The starting design is a 92-residue minibinder that rests its second and third helices, and the loop between them, against a phosphotransferase system EIIB component type 2/3 domain-containing protein from the Terrabacteria group. All structures and binding outcomes described here are computed predictions, not measurements.

Target sequence: MAGKMKHILLSCGSGIVTSTIARKKVEALLDEHGYKGQYEITQVPLASAPEKSRNYDFIVATSIAPTELHCPYVNGVPYLMGRGTEATDQQILKLMEE

Starting binder sequence: SSFEEDRRRYLRLIDDARKTAERMKKLIKSPIRKYQIDMMLYNLDMMEKLEPDNPAFLRAIARDLFLEWIDGFKNEPEVKEVYEEAVKIFSQ

Structure prediction before any mutation:
Amino acid sequence: MAGKMKHILLSCGSGIVTSTIARKKVEALLDEHGYKGQYEITQVPLASAPEKSRNYDFIVATSIAPTELHCPYVNGVPYLMGRGTEATDQQILKLMEE
Amino acid sequence: SSFEEDRRRYLRLIDDARKTAERMKKLIKSPIRKYQIDMMLYNLDMMEKLEPDNPAFLRAIARDLFLEWIDGFKNEPEVKEVYEEAVKIFSQ
């Protein structure tokens, strides 16, 4: 499966606890669905996201989306809330296969 | 009960945040900025509909999220007074 590494941006500007929660939820989803070792998550401040999005496969963010993203945006707020995550899960899994 | 009191505080925070966002939307002129405020309102509506197991914890997260969302408007002169008032209210 050469060249199938997915590079994921994570932007949670709300501090360490919320960043850790969102990251762990995404990692658990991906590992449970057979993607362990097939992704890297890079956490960035939202202000850095437009520039960095050019080199990433998609972004999961809990902040308001910036105006110039160059990769797909996933709303990560459901992961912080701990409920209503099913649609977000399916969106991420679809992006992993694209 | 402590749970019900925490739940009322959570819903009040969401309601206060919604009112703040709506005030900002009326004042801001930029369509892109209005769209960003609509994203806040969408997230607040989603958060209001949750039935949290730990409303005190969820309230803390919601407060921190809202403060971060409005921080992006801190240099917008049209909403200066609303922003400054909100920071005082939600930082307590």
């Amino acid at each position: 499966m050469a060249g199938k590494m997915k590079h994921i941006l994570l932007s949670c500007g709300s501090g360490i606890v919320t960043s850790t929660i969102a990251r762990k939820k995404v990692e658990a989803l991906l590992d449970e669905h057979g993607y362990k070792g097939q992704y890297e998550i890079t956490q960035v401040p939202l202000a850095s996201a437009p520039e960095k999005s050019r080199n990433y496969d998609f972004i999961v963010a809990t902040s308001i989306a910036p105006t110039e993203l160059h990769c797909p945006y996933v709303n990560g707020v459901p992961y912080l809330m701990g409920r209503g995550t099913e649609a977000t899960d399916q969106q991420i899994l679809k992006l992993m296969e694209e | 009960s402590s749970f019900e009191e925490d739940r009322r505080r959570y819903l009040r925070l969401i309601d206060d945040a919604r009112k703040t966002a709506e005030r900002m939307k009326k004042l801001i002129k930029s369509p892109i900025r209005k769209y960003q405020i609509d994203m806040m309102l969408y997230n607040l509506d989603m958060m209001e509909k949750l039935e949290p197991d730990n409303p005190a914890f969820l309230r803390a997260i919601a407060r921190d999220l809202f403060l971060e969302w409005i921080d992006g408007f801190k240099n917008e002169p049209e909403v200066k007074e609303v922003y400054e008032e909100a920071v005082k209210i939600f930082s307590q």

The binder's second helix runs from target Thr67 and Ile64, past Asn75, to a nonpolar patch formed by Val77, Pro78 and Met81. The connecting loop meets target Arg83. The third helix covers target Thr18, Ile21 and Leu80 and makes hydrogen bonds to the target loops bearing Ser14, Thr62 and Ser63. Each trial alters the incumbent, the best design so far.

Trial 1 makes the swap Glu68Thr in the third helix, where the glutamate lies against target Gly13 and hydrogen-bonds to Ser63 and the backbone of Ser14. The predicted consequence for complex formation is a large loss. The variant cannot be placed reliably on the target. Threonine may be too short to reach these partners, and it lacks the carboxylate that accepts their hydrogen bonds.

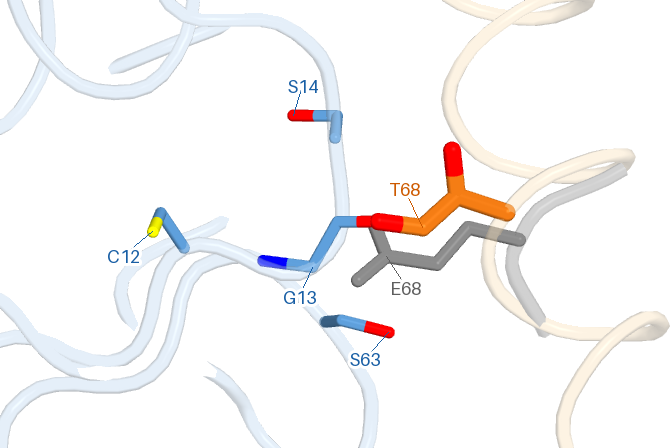
Glu68Thr, with the old side chain in gray, the new one in orange, and target Cys12, Gly13, Ser14 and Ser63 in blue. Dashes in these pictures mark polar contacts in a single prediction; a bond that most other predictions lack is treated as absent in the text.

Trial 2, Ile61Trp, replaces a third-helix residue nestled among target Thr18, Leu80 and Met81. The variant shows greatly reduced predicted binding. No dependable bound arrangement emerges, perhaps because an indole ring overfills a space that suits isoleucine.

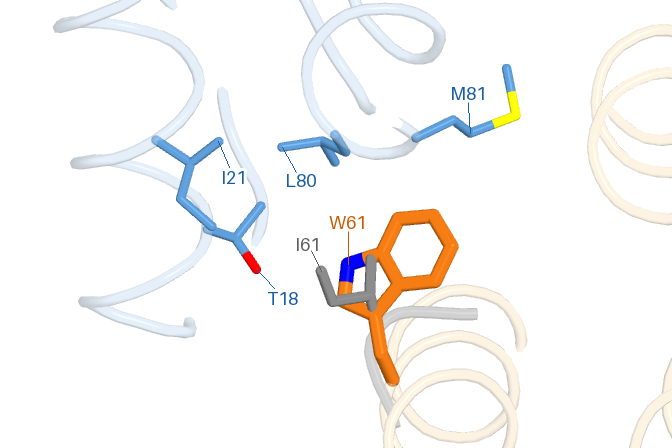
Ile61Trp beside target Thr18, Ile21, Leu80 and Met81.

Trial 3 introduces Met40Ile in the second helix, where the methionine touches target Ile64. The swap is predicted to be favorable for binding and joins the incumbent. Isoleucine meets the same partner, so the contacts alone do not explain the gain, although a stiffer, branched side chain may fit it more snugly.

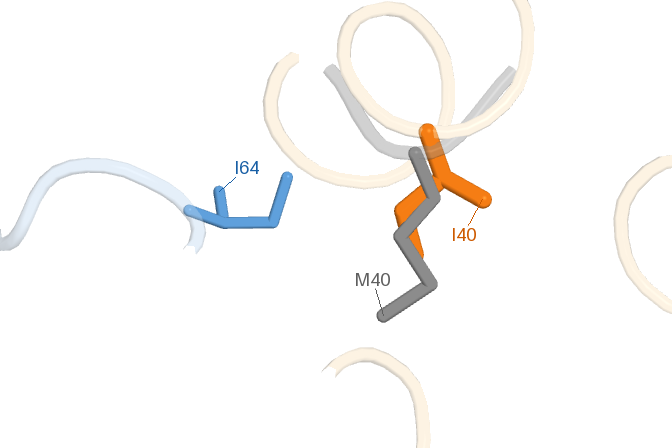
Met40Ile beside target Ile64.

Trial 4 combines Ile40Leu, at that same contact with target Ile64, and Asp53Glu, at the binder loop's salt bridge to target Arg83. The expectation is that the pair weakens binding, and the incumbent stays. Leucine only grazes Ile64, while glutamate keeps the bridge and also lies against Arg83. Elsewhere, binder Met47 gains target Val77 and binder Ile61 loses target Met81. Looser packing at position 40 is a plausible cause, but this trial cannot separate the swaps.

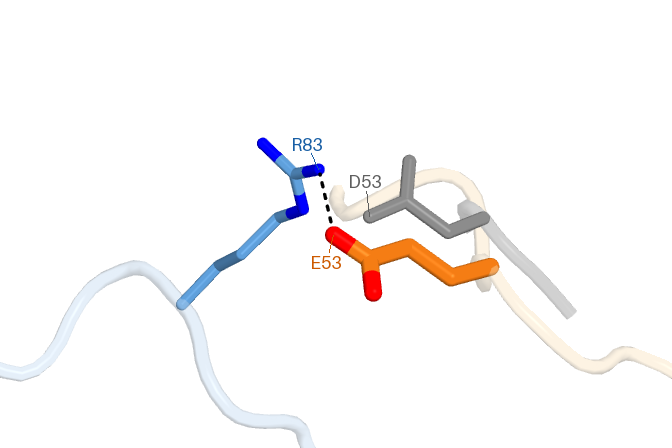
Asp53Glu beside target Arg83.

Trial 5 pairs Met39Phe with Met47Tyr, replacing second-helix methionines that touch target Ile64 and Met81, respectively. The net result is much poorer predicted binding. The complex is too uncertain for its contacts to be read. Rigid rings may fit badly where flexible chains can adapt, though either swap or both could be responsible.

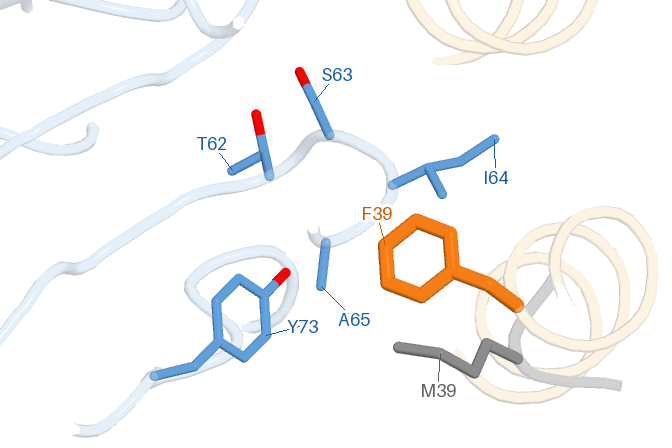
Met39Phe beside target Ile64, Ala65 and Tyr73.

Trial 6, Asn43Ile, changes the second-helix residue that hydrogen-bonds to target Asn75. The variant is predicted to bind far worse. It finds no trustworthy placement, possibly because a hydrocarbon side chain leaves the target's amide without a polar partner.

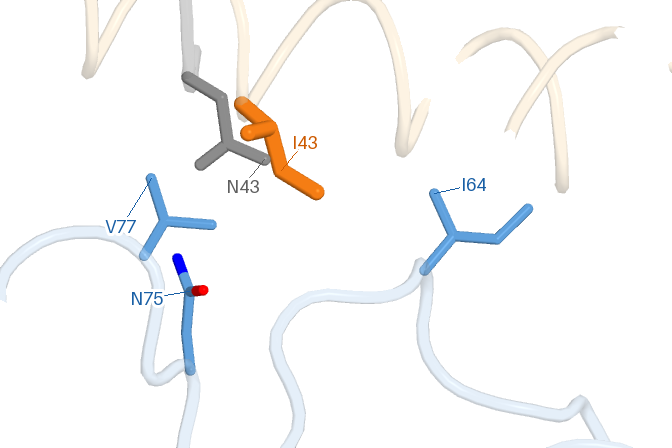
Asn43Ile beside target Ile64, Asn75 and Val77.

Trial 7 makes the swap Glu68Asp, shortening a side chain that, in the incumbent, hydrogen-bonds to target Ser63. The computed effect on complex formation is a large gain, and the swap is carried forward. Aspartate keeps that bond and adds contact with target Gly13. Binder Met47 also reaches target Val77, and binder Ile61 trades target Met81 for Leu80. The shorter acid may let the helix seat more closely while sacrificing less flexibility on binding.

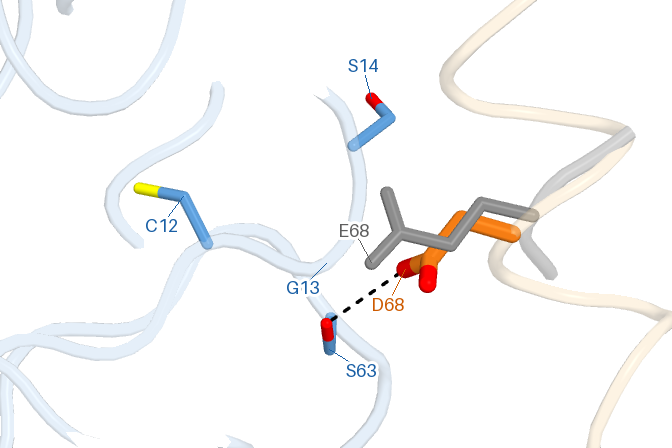
Glu68Asp beside target Cys12, Gly13, Ser14 and Ser63.

Trial 8, Gln36Trp, replaces a second-helix glutamine that leans on target Ile64 and hydrogen-bonds to the backbone of Ala65. The variant shows sharply reduced binding in the prediction. Tryptophan still touches Ile64 but loses the hydrogen bond, which suggests that extra bulk cannot replace a polar link to this loop.

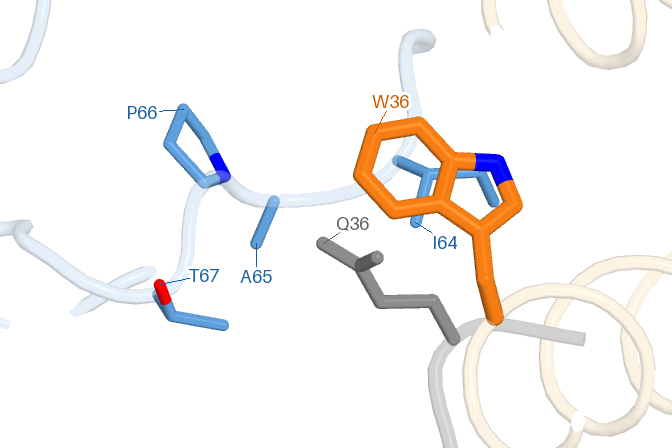
Gln36Trp beside target Ile64, Ala65, Pro66 and Thr67.

Trial 9 introduces Met39Tyr, where the methionine lies against target Ile64 and Tyr73. The swap is modelled as strongly unfavorable for binding. Yet the tyrosine retains Ile64, touches target Asn75, and hydrogen-bonds to both Tyr73 and Asn75. These contacts do not explain the loss, although accommodating a ring may cost more than the new bonds return.

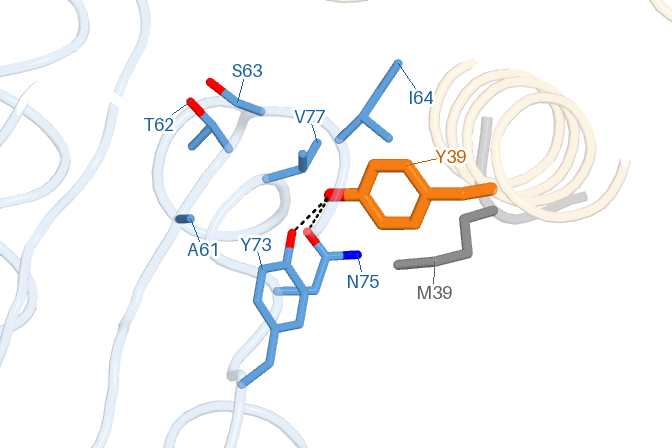
Met39Tyr beside target Ile64, Tyr73 and Asn75.

Trial 10 makes Asp53Glu alone, at the salt bridge to target Arg83. The swap is expected to leave binding about unchanged and is not kept. The bridge persists, so either acid seems to serve. This points toward Ile40Leu as the liability in trial 4, although the incumbent has changed since then.

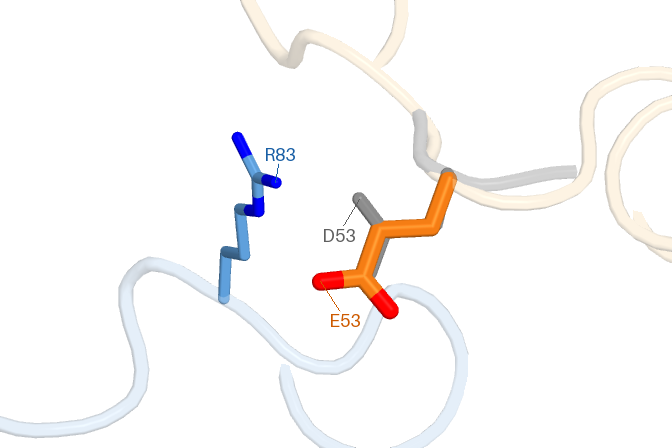
Asp53Glu with target Arg83.

Trial 11 trims two second-helix residues with Ile32Val and Leu50Ala. The isoleucine touches target Thr67, and the leucine touches target Met81 and Arg83. The upshot is improved predicted binding, and both swaps enter the incumbent. Valine retains Thr67, and alanine retains only Met81, which also gains binder Met46 and loses binder Leu58. Smaller side chains may help the helix settle, but neither swap can be credited alone.

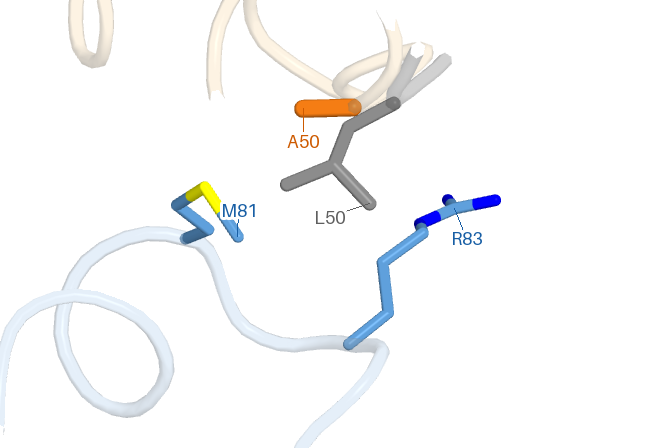
Leu50Ala beside target Met81 and Arg83.

Trial 12, Tyr42Thr, replaces a second-helix tyrosine that only brushes target Asn75. The variant is predicted to bind about equally well, so the incumbent stands. Threonine makes no lasting contact with the target, while binder Met39 picks up target Tyr73 and binder Met47 loses target Val77. Position 42 appears peripheral.

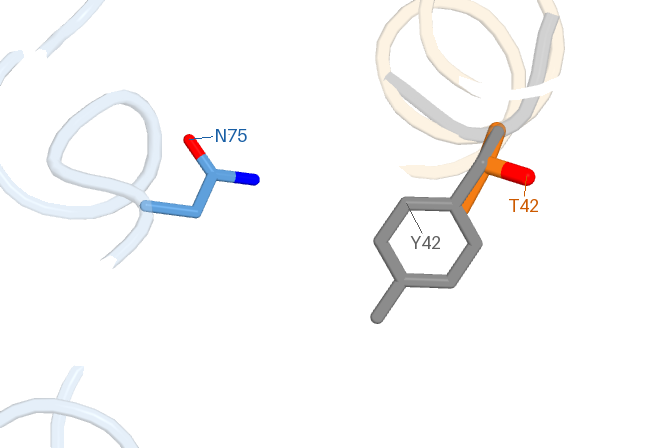
Tyr42Thr beside target Asn75.

Trial 13 makes the swap Ile40Ala, where the isoleucine rests against target Ile64. The predicted consequence is a large loss of binding. Alanine scarcely reaches Ile64, and the binder shifts. Its Gln36 and Met39 both leave Ile64, and its Trp69 loses the hydrogen bond to the backbone of target Thr62, which binder Leu65 now touches. Ile40 thus seems to hold neighboring contacts in register.

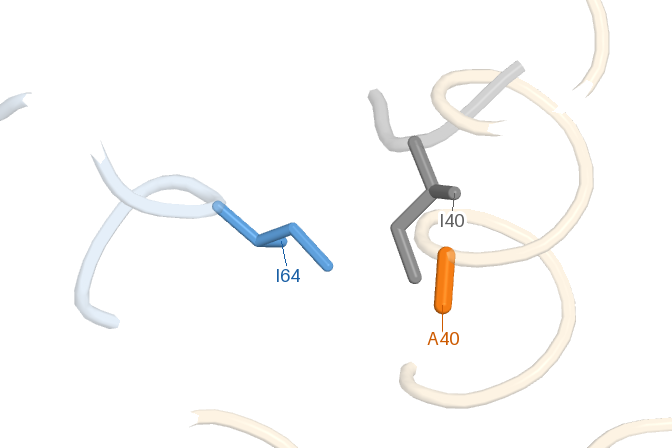
Ile40Ala beside target Ile64.

Trial 14 combines Tyr42Thr and Asn43Ile opposite target Asn75, with which the tyrosine has a glancing contact and the asparagine a hydrogen bond. The variant shows much lower predicted binding. Threonine stays clear of the target, isoleucine touches target Val77 without making the bond, and binder Met47 loses Val77. Given the single swaps in trials 6 and 12, losing the asparagine is the likely cause.

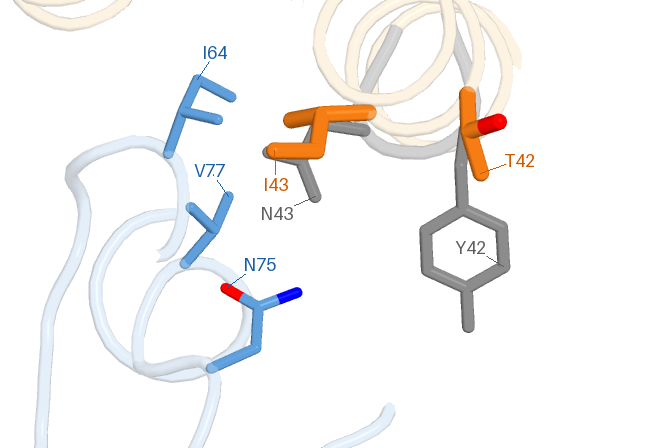
Tyr42Thr and Asn43Ile beside target Ile64, Asn75 and Val77.

Trial 15, Phe57Trp, enlarges a third-helix ring that covers target Val17 and Ile21. The swap is computed to be roughly neutral for binding and is not adopted. Tryptophan keeps only Ile21, and binder Ala50 loses target Met81. The site may be open enough to take a larger ring without benefiting from it.

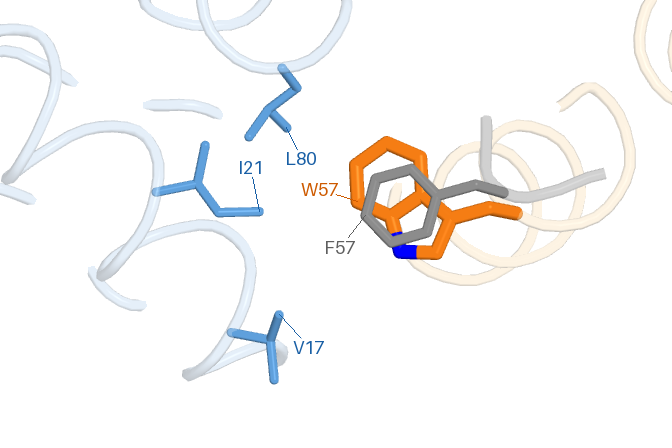
Phe57Trp beside target Val17, Ile21 and Leu80.

Trial 16, Asp68Glu, returns to the original acid where aspartate touches target Gly13 and hydrogen-bonds to Ser63. The prediction is that this weakens binding, so aspartate stays. Glutamate keeps Gly13 but loses the bond. The salt bridge to target Arg83 passes from binder Asp53 to Glu51, and binder Met47 loses target Val77. As in trial 7, the shorter acid appears to position its carboxylate better.

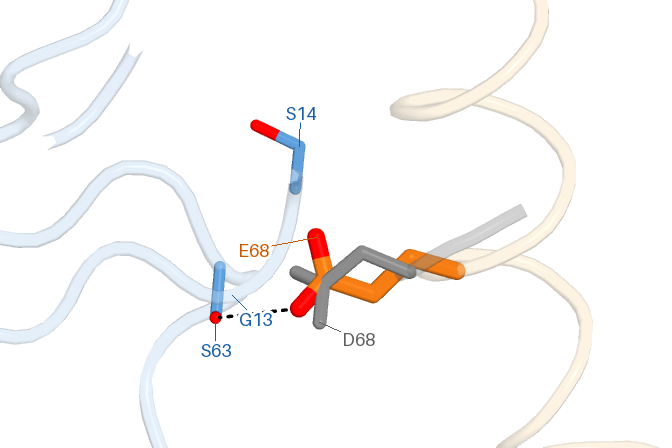
Asp68Glu beside target Gly13, Ser14 and Ser63.

The best design overall carries Ile32Val, Met40Ile, Leu50Ala and Glu68Asp. It is predicted to bind far better than the starting design, and its interface is modelled with confidence.

Final binder sequence: SSFEEDRRRYLRLIDDARKTAERMKKLIKSPVRKYQIDMILYNLDMMEKAEPDNPAFLRAIARDLFLDWIDGFKNEPEVKEVYEEAVKIFSQ

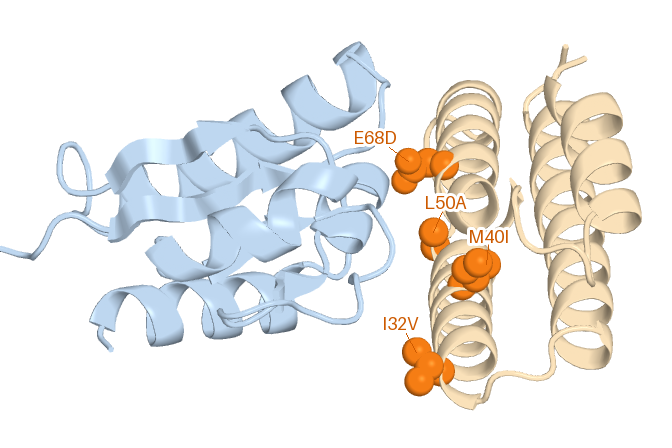
The final complex, with the target in pale blue, the binder in pale orange, and side chains that differ from the start as orange spheres.

Against this target, the predictions favor compact nonpolar packing flanked by well-placed polar groups. Target Ile64 is best served by isoleucine at binder position 40, with flexible Met39 and with Gln36 and Trp69, which also hydrogen-bond to the backbone of that target loop. Binder position 68 favors the short acid aspartate for target Ser63, position 43 favors asparagine for target Asn75, and position 53 accepts either acid opposite target Arg83. Binder Met46, Met47, Ile61 and Leu65 cover the target's nonpolar stretch from Val77 to Met81. Smaller residues at binder positions 32 and 50 are favored as a pair, while positions 42 and 57 tolerate the changes tried.

The predictions argue against aromatic bulk at binder positions 36, 39 and 61, alanine and probably leucine at 40, isoleucine at 43, and threonine at 68. Added contacts, even hydrogen bonds, do not by themselves ensure better predicted binding.